# Reading a nanobody interface on muconolactone delta-isomerase

The surface covered by this nanobody runs along a helix, through a short loop and onto a strand of muconolactone delta-isomerase from Actinomycetes. It mixes acidic side chains with hydrophobic ones. Every structure and binding effect described here is computed, not measured.

Target sequence: MRMVMTMQMETEAANRAIADGSLATVMDSMMERVNPEAVYYTTRDGMRTAYVFFELNEPAQMMDVAEPLFVGLKAKIDFAPAMTPDDVRQGMSRLSKR

Starting nanobody: EVQLVESGGGLVQAGGSLRLFCAASGFNVNYFAIAWLRQAPGKRREWVALIEMFGDTKYADSVKDRFTISRDNAKNTVSLQMNSLKPEDTAIYFCARVRAGDYVLWGQGTQVTVSS

Numbering is sequential along each chain and follows no antibody scheme. Mutations always belong to the binder, and each trial is compared with the reference, the best design so far.

At the start, the binder's CDR1 loop sets Tyr31 and Phe32 against target Met31, while its Gly26 backbone hydrogen-bonds to target Asn35. In CDR2, Met53 and Phe54 cover target Met27. In CDR3, Arg97 and Arg99 form salt bridges with target Glu32.

## Trial 1

What does the CDR3 charge reversal p.Arg99Asp do?

Prediction: The variant ranks lower, and the reference stays. Arg99 lies against target Glu32 and forms a salt bridge with it. Aspartate would put one negative charge near another, a plausible reason why the variant has no reliable pose.

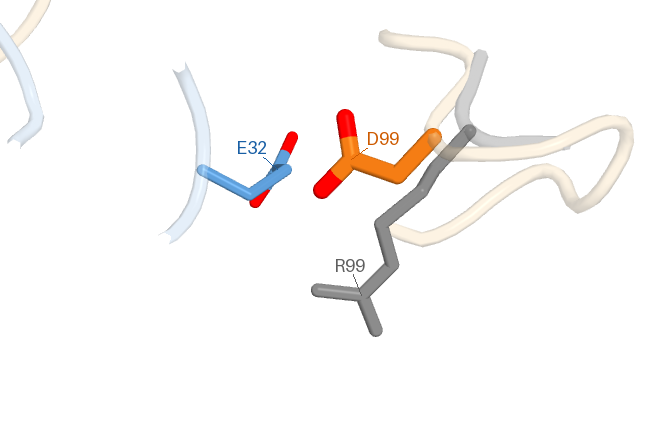
p.Arg99Asp laid onto the reference pose near target Glu32, with the old side chain gray, the new one orange and target residues blue. Throughout, dashed lines are the polar contacts of just the one model drawn; only those that persist from model to model count as bonds in the text.

## Trial 2

How does the design respond to p.Ala33Arg + p.Val104His, in CDR1 and CDR3?

Prediction: Computed binding goes up, and this becomes the reference. Ala33 has no lasting contact, whereas the long, positive Arg33 forms a salt bridge with target Asp28. Val104 only grazes target Glu32, and His104 finds no steady partner here. The salt bridge is the likelier cause, though neither mutation is tested alone.

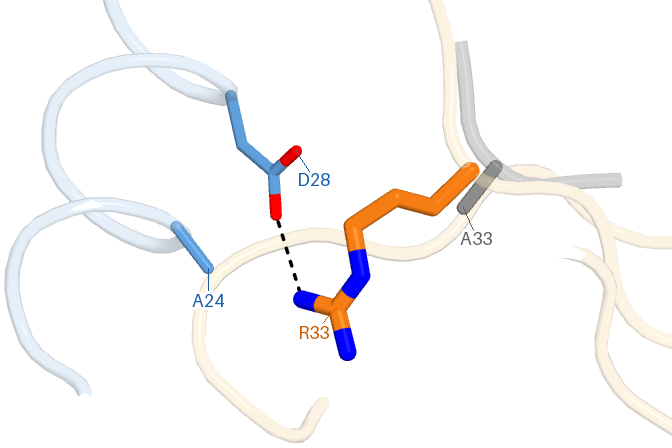
p.Ala33Arg with target Ala24 and Asp28.

## Trial 3

What follows from exchanging one CDR1 ring for another, p.Phe32His?

Prediction: This is expected to be a much weaker binder, so it is set aside. Phe32 rests against target Met31 and Glu32, but with histidine the complex cannot be placed reliably. A smaller, more polar ring probably makes a poorer partner for methionine.

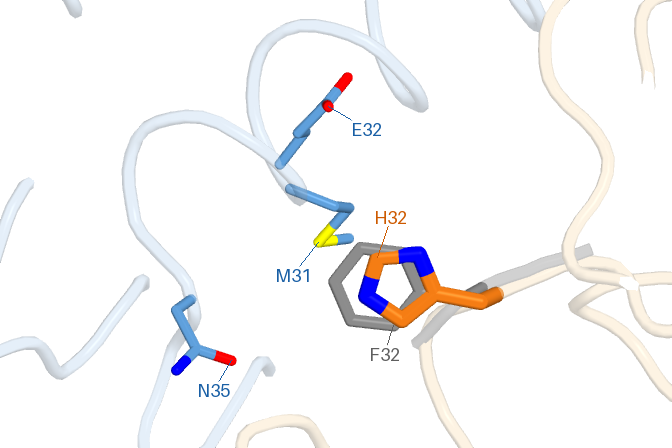
p.Phe32His with target Met31, Glu32 and Asn35.

## Trial 4

What about p.Phe32His + p.Val98Leu, which adds a CDR3 change?

Prediction: The pair ranks far lower and is dropped. Val98 only brushes target Asp28, while Phe32 supplies the packing against target Met31 and Glu32. No dependable pose emerges. Since His32 alone has a similar result, we learn only that Leu98 does not rescue it.

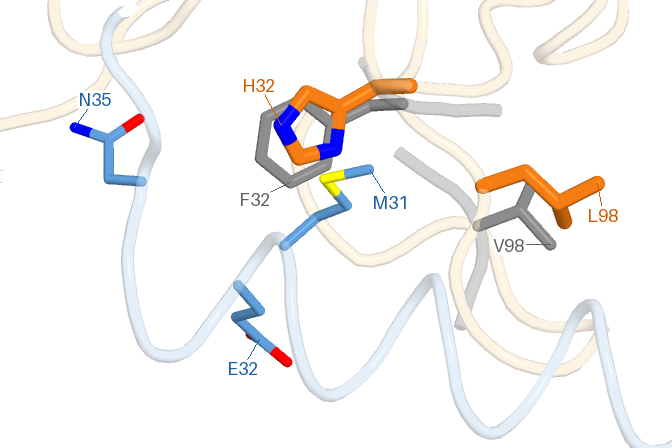
p.Phe32His + p.Val98Leu with target Met31, Glu32 and Asn35.

## Trial 5

What is the effect of removing a methyl group from CDR3 with p.Ala100Gly?

Prediction: The mutation is expected to enhance affinity greatly, and it is carried forward. Ala100 touches target Thr25, while Gly100 instead makes a backbone hydrogen bond to target Asp28. Glycine's small size and conformational freedom may let the loop settle more comfortably against the helix.

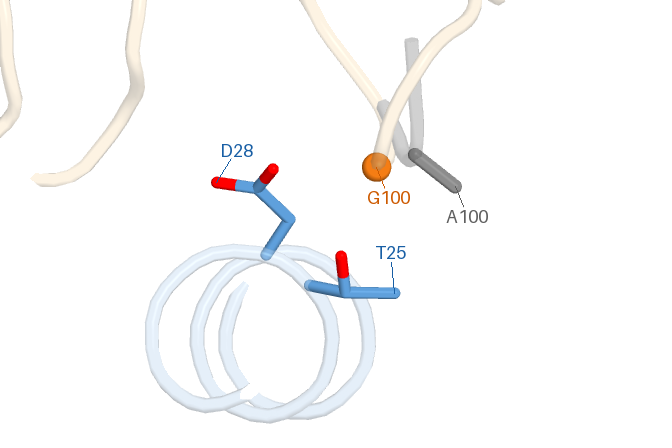
p.Ala100Gly with target Thr25 and Asp28.

## Trial 6

How does a positive side chain fare at the same site, with p.Gly100Lys?

Prediction: Computed binding goes down sharply, and glycine stays. Lys100 leans on target Thr25, and the backbone bond to target Asp28 disappears without a salt bridge to replace it. Binder Met53 gains contact with that aspartate, evidently too little to compensate. A nearby acid does not guarantee a partner for lysine.

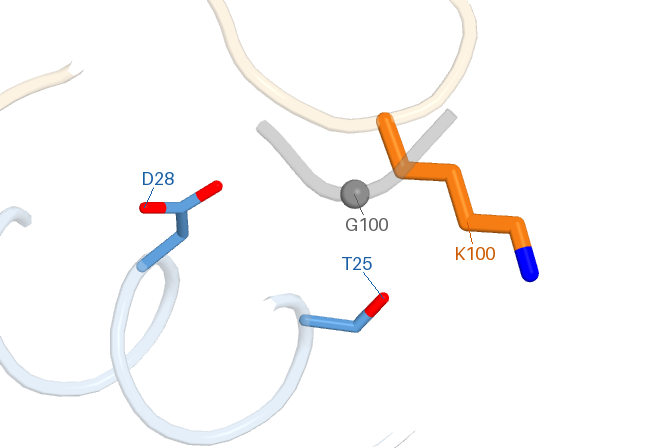
p.Gly100Lys with target Thr25 and Asp28.

## Trial 7

What happens with p.Asn28Ile + p.Met53Arg, in CDR1 and CDR2?

Prediction: The variant is expected to be a stronger binder and becomes the reference. Binder Asn28 hardly reaches target Asn35, whereas Ile28 nestles against target Glu37. Arg53 gives up methionine's contact with target Met31, keeps the one with Met27 and adds a salt bridge to Asp28. Arginine can serve both purposes, with a hydrocarbon stem and a charged tip. Either mutation, or both, could explain the gain.

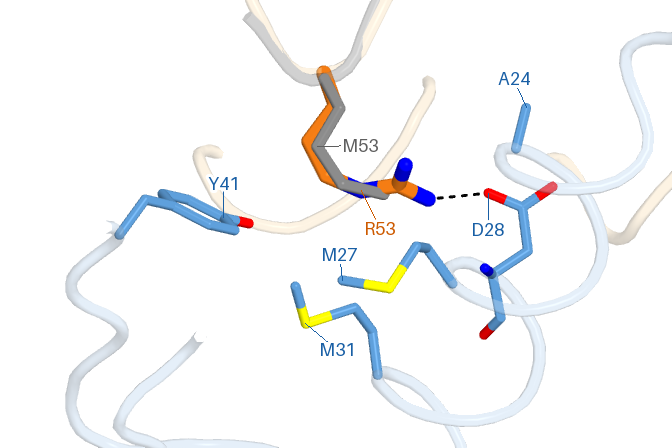
p.Met53Arg with target Ala24, Met27, Asp28, Met31 and Tyr41.

## Trial 8

What comes of making two aromatic residues aliphatic, p.Tyr31Leu + p.Phe54Val?

Prediction: The design ranks far lower and is not kept. Tyr31 spans target Met31, Pro36, Ala38 and Val39, and hydrogen-bonds to the Val39 backbone. Leu31 retains only the packing with Pro36 and Val39. In CDR2, Phe54 meets target Tyr41, while Val54 has no stable contact. Binder Arg53 picks up target Met31, but the smaller side chains seem to leave too much uncovered.

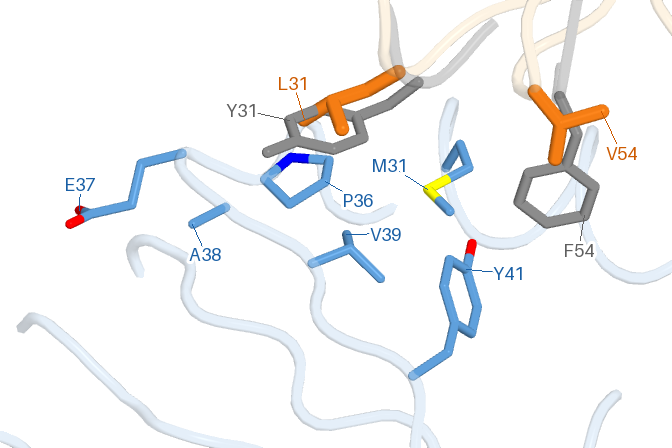
p.Tyr31Leu + p.Phe54Val with target Met31, Pro36, Ala38, Val39 and Tyr41.

## Trial 9

Does it matter where an arginine sits, as in p.Phe54Arg + p.Arg99Ile?

Prediction: These mutations are expected to reduce affinity greatly, and the reference holds. They remove the ring beside target Tyr41 and the charge that position 99 offers target Glu32. Net charge is unchanged, which suggests that placement matters. With no trustworthy pose, the two effects cannot be separated.

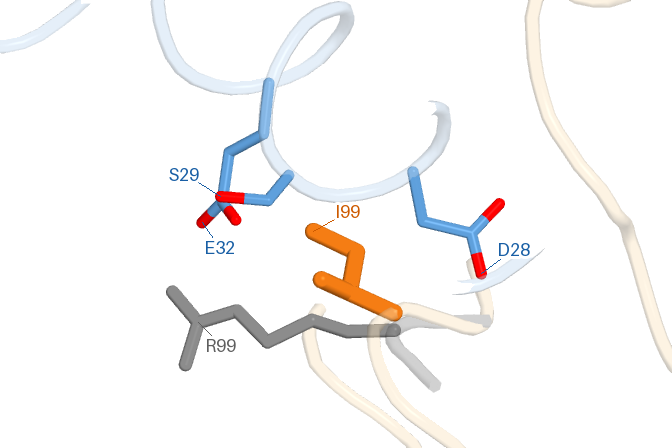
p.Arg99Ile laid onto the reference pose, with target Asp28, Ser29 and Glu32.

## Trial 10

What results from p.Arg99Asp + p.His104Val, both in CDR3?

Prediction: Computed binding falls steeply, and neither change is kept. In the current reference, His104 lies against target Glu32 and hydrogen-bonds to it, alongside the Arg99 salt bridge. Valine cannot form that side-chain bond, and aspartate probably repels the glutamate. The variant's placement is uncertain.

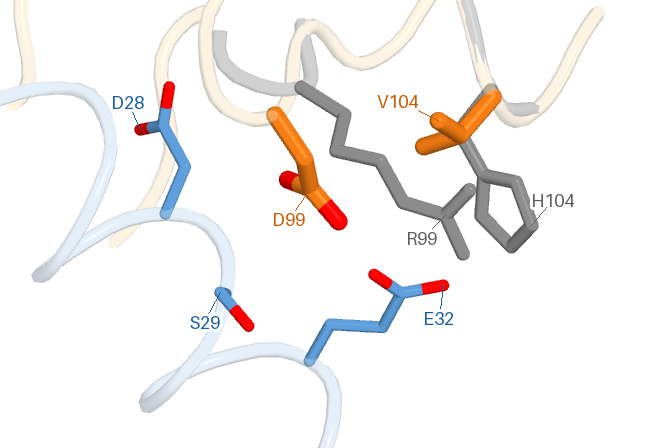
p.Arg99Asp + p.His104Val laid onto the reference pose, with target Asp28, Ser29 and Glu32.

## Trial 11

Where does p.Arg53Pro + p.His104Val rank?

Prediction: It ranks far lower, leaving the reference in place. Arg53 contacts target Met27 and pairs with Asp28, but Pro53 merely skims the aspartate. Val104 likewise makes only glancing contact with target Glu32. The binder's Arg99 salt bridge and Gly100 backbone bond also vanish, although neither residue is mutated, suggesting that these contacts support one another.

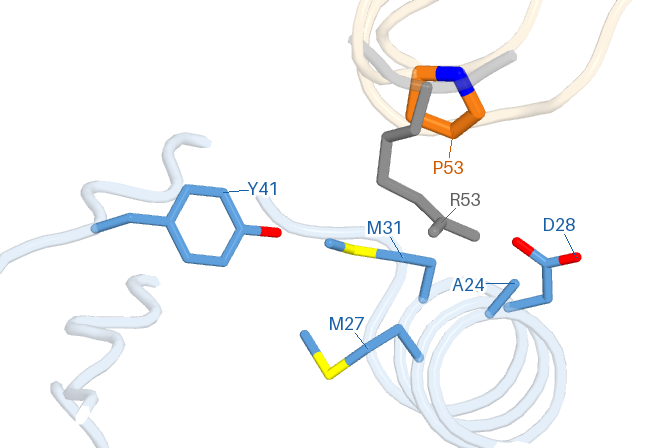
p.Arg53Pro with target Ala24, Met27, Asp28, Met31 and Tyr41.

## Trial 12

How do neighboring rings in CDR3 perform, with p.Arg99Tyr + p.Gly100His?

Prediction: The variant is expected to be a weaker binder and is passed over. Tyr99 spreads across target Asp28, Ser29 and Glu32 but forms no salt bridge. His100 touches target Thr25 and keeps the backbone bond to Asp28, so that bond does not strictly require glycine. The added packing may be worth less than the lost charge pair.

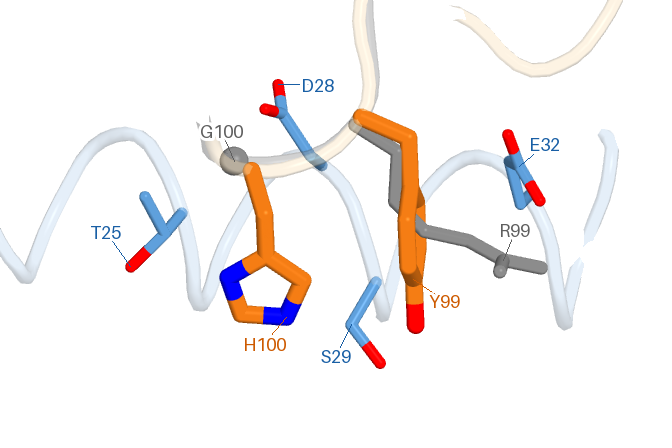
p.Arg99Tyr + p.Gly100His with target Thr25, Asp28, Ser29 and Glu32.

## Trial 13

What does a small polar side chain do, in p.Gly100Ser?

Prediction: Computed binding goes down, so Gly100 remains. Serine makes only faint contact with target Thr25 and Asp28, and the backbone bond is lost. Binder Arg53 gains a hydrogen bond to the backbone of target Ala24, apparently without making up the difference. Even a small side chain may disturb the loop's fit.

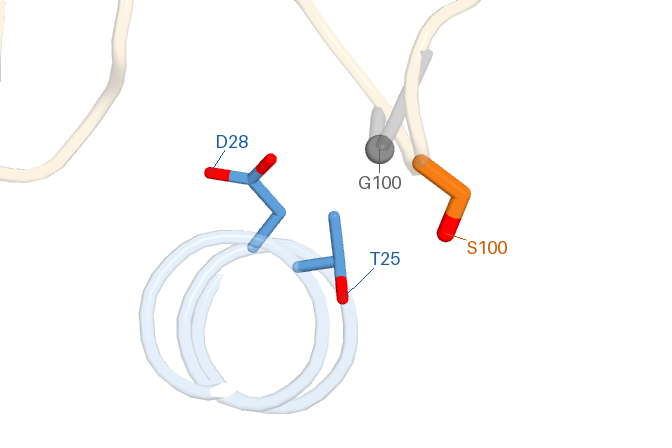
p.Gly100Ser with target Thr25 and Asp28.

## Trial 14

What is the outcome of p.Arg53Lys + p.Val98Asn?

Prediction: The pair ranks far lower and is discarded, with no credible pose. Lysine keeps the charge but lacks the broad guanidinium group with which Arg53 engages target Asp28. Val98 scarcely meets the target, yet a polar replacement might alter CDR3's shape. Both explanations remain open.

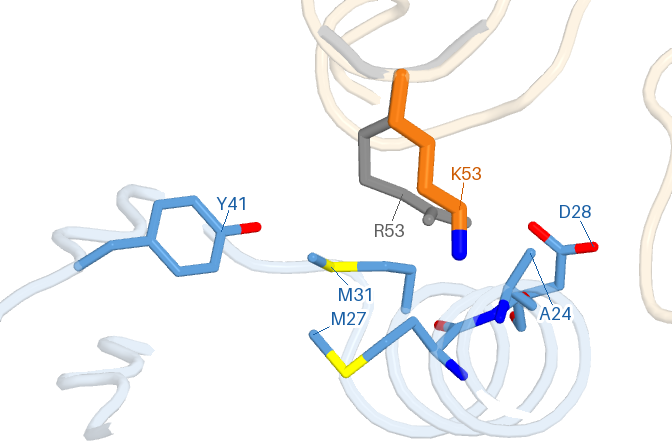
p.Arg53Lys laid onto the reference pose, with target Ala24, Met27, Asp28, Met31 and Tyr41.

## Trial 15

How do the conservative CDR1 mutations p.Tyr31Phe + p.Arg33Lys turn out?

Prediction: Together they are expected to reduce affinity greatly, and the reference is unchanged. Phenylalanine lacks the hydroxyl that presumably bonds Tyr31 to the backbone of target Val39. Lysine is shorter than Arg33 and may pair less well with target Asp28. The pose is unresolved, and neither mutation can be singled out.

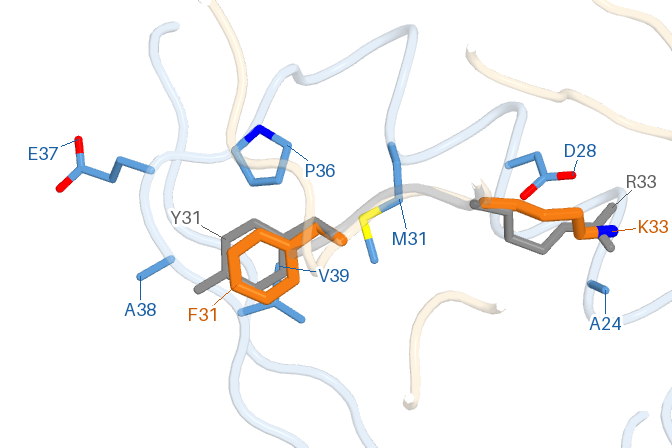
p.Tyr31Phe + p.Arg33Lys laid onto the reference pose, with target Asp28, Met31, Pro36, Ala38 and Val39.

## Trial 16

What does p.Tyr31Lys do on its own?

Prediction: It is expected to make a much weaker binder and is not adopted. No convincing pose is found. Tyrosine's ring fits the largely nonpolar patch of target Met31, Pro36, Ala38 and Val39, where a flexible, charged chain is probably a poor substitute. This time the loss traces to position 31 alone.

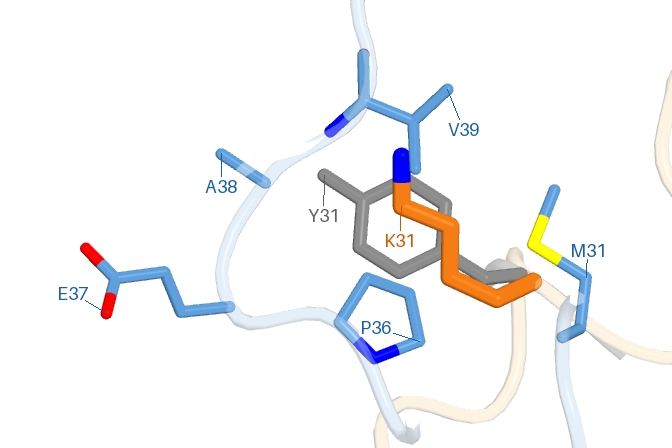
p.Tyr31Lys laid onto the reference pose, with target Met31, Pro36, Glu37, Ala38 and Val39.

## Trial 17

What happens with leucine in both CDR1 and CDR3, p.Phe32Leu + p.Gly100Leu?

Prediction: Computed binding drops a long way, and the reference stands. Leu32 stays hydrophobic but lacks the flat face that Phe32 presents to target Met31 and Glu32. Leu100 adds bulk where the binder's backbone meets target Asp28. The variant cannot be positioned with confidence, and either change could be responsible.

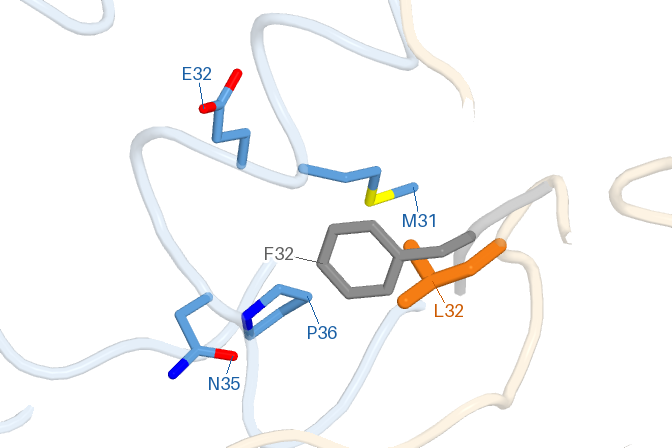
p.Phe32Leu laid onto the reference pose, with target Met31, Glu32, Asn35 and Pro36.

## The overall best design

The best design is the reference from trial 7, carrying p.Asn28Ile + p.Ala33Arg + p.Met53Arg + p.Ala100Gly + p.Val104His. It ranks far higher than the starting nanobody, and its interface is predicted with confidence.

Final sequence: EVQLVESGGGLVQAGGSLRLFCAASGFIVNYFRIAWLRQAPGKRREWVALIERFGDTKYADSVKDRFTISRDNAKNTVSLQMNSLKPEDTAIYFCARVRGGDYHLWGQGTQVTVSS

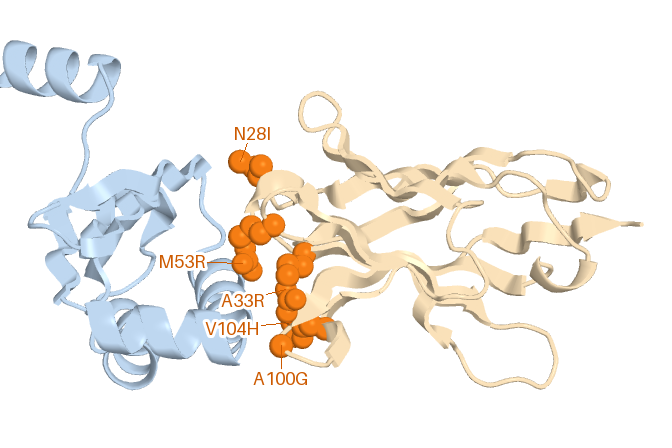
The whole final complex, with the target pale blue, the binder pale orange and side chains that differ from the start as orange spheres.

## What this target wants

On the helix, the predictions favor well-placed partners for the acidic residues. Target Asp28 takes salt bridges from binder Arg33 and Arg53, plus a backbone hydrogen bond from Gly100. Target Glu32 takes a salt bridge from binder Arg99 and a hydrogen bond from His104.

Around these, the predictions favor aromatic coverage. Binder Tyr31 covers the patch from target Met31 to Val39 and bonds to the strand's backbone, Phe32 lies against target Met31 and Glu32, and Phe54 meets target Tyr41. At the edge, binder Ile28 contacts target Glu37, and the Gly26 backbone bonds to target Asn35.

Single mutations argue against an acid at binder position 99, histidine at 32, lysine at 31, and alanine, serine or lysine at 100. Paired mutations give less certain grounds for avoiding smaller side chains at the aromatic sites, or lysine in place of arginine at 33 and 53. Overall, the predictions favor arginines that reach the acids, rings over the hydrophobic surface, and glycine where CDR3 meets the helix.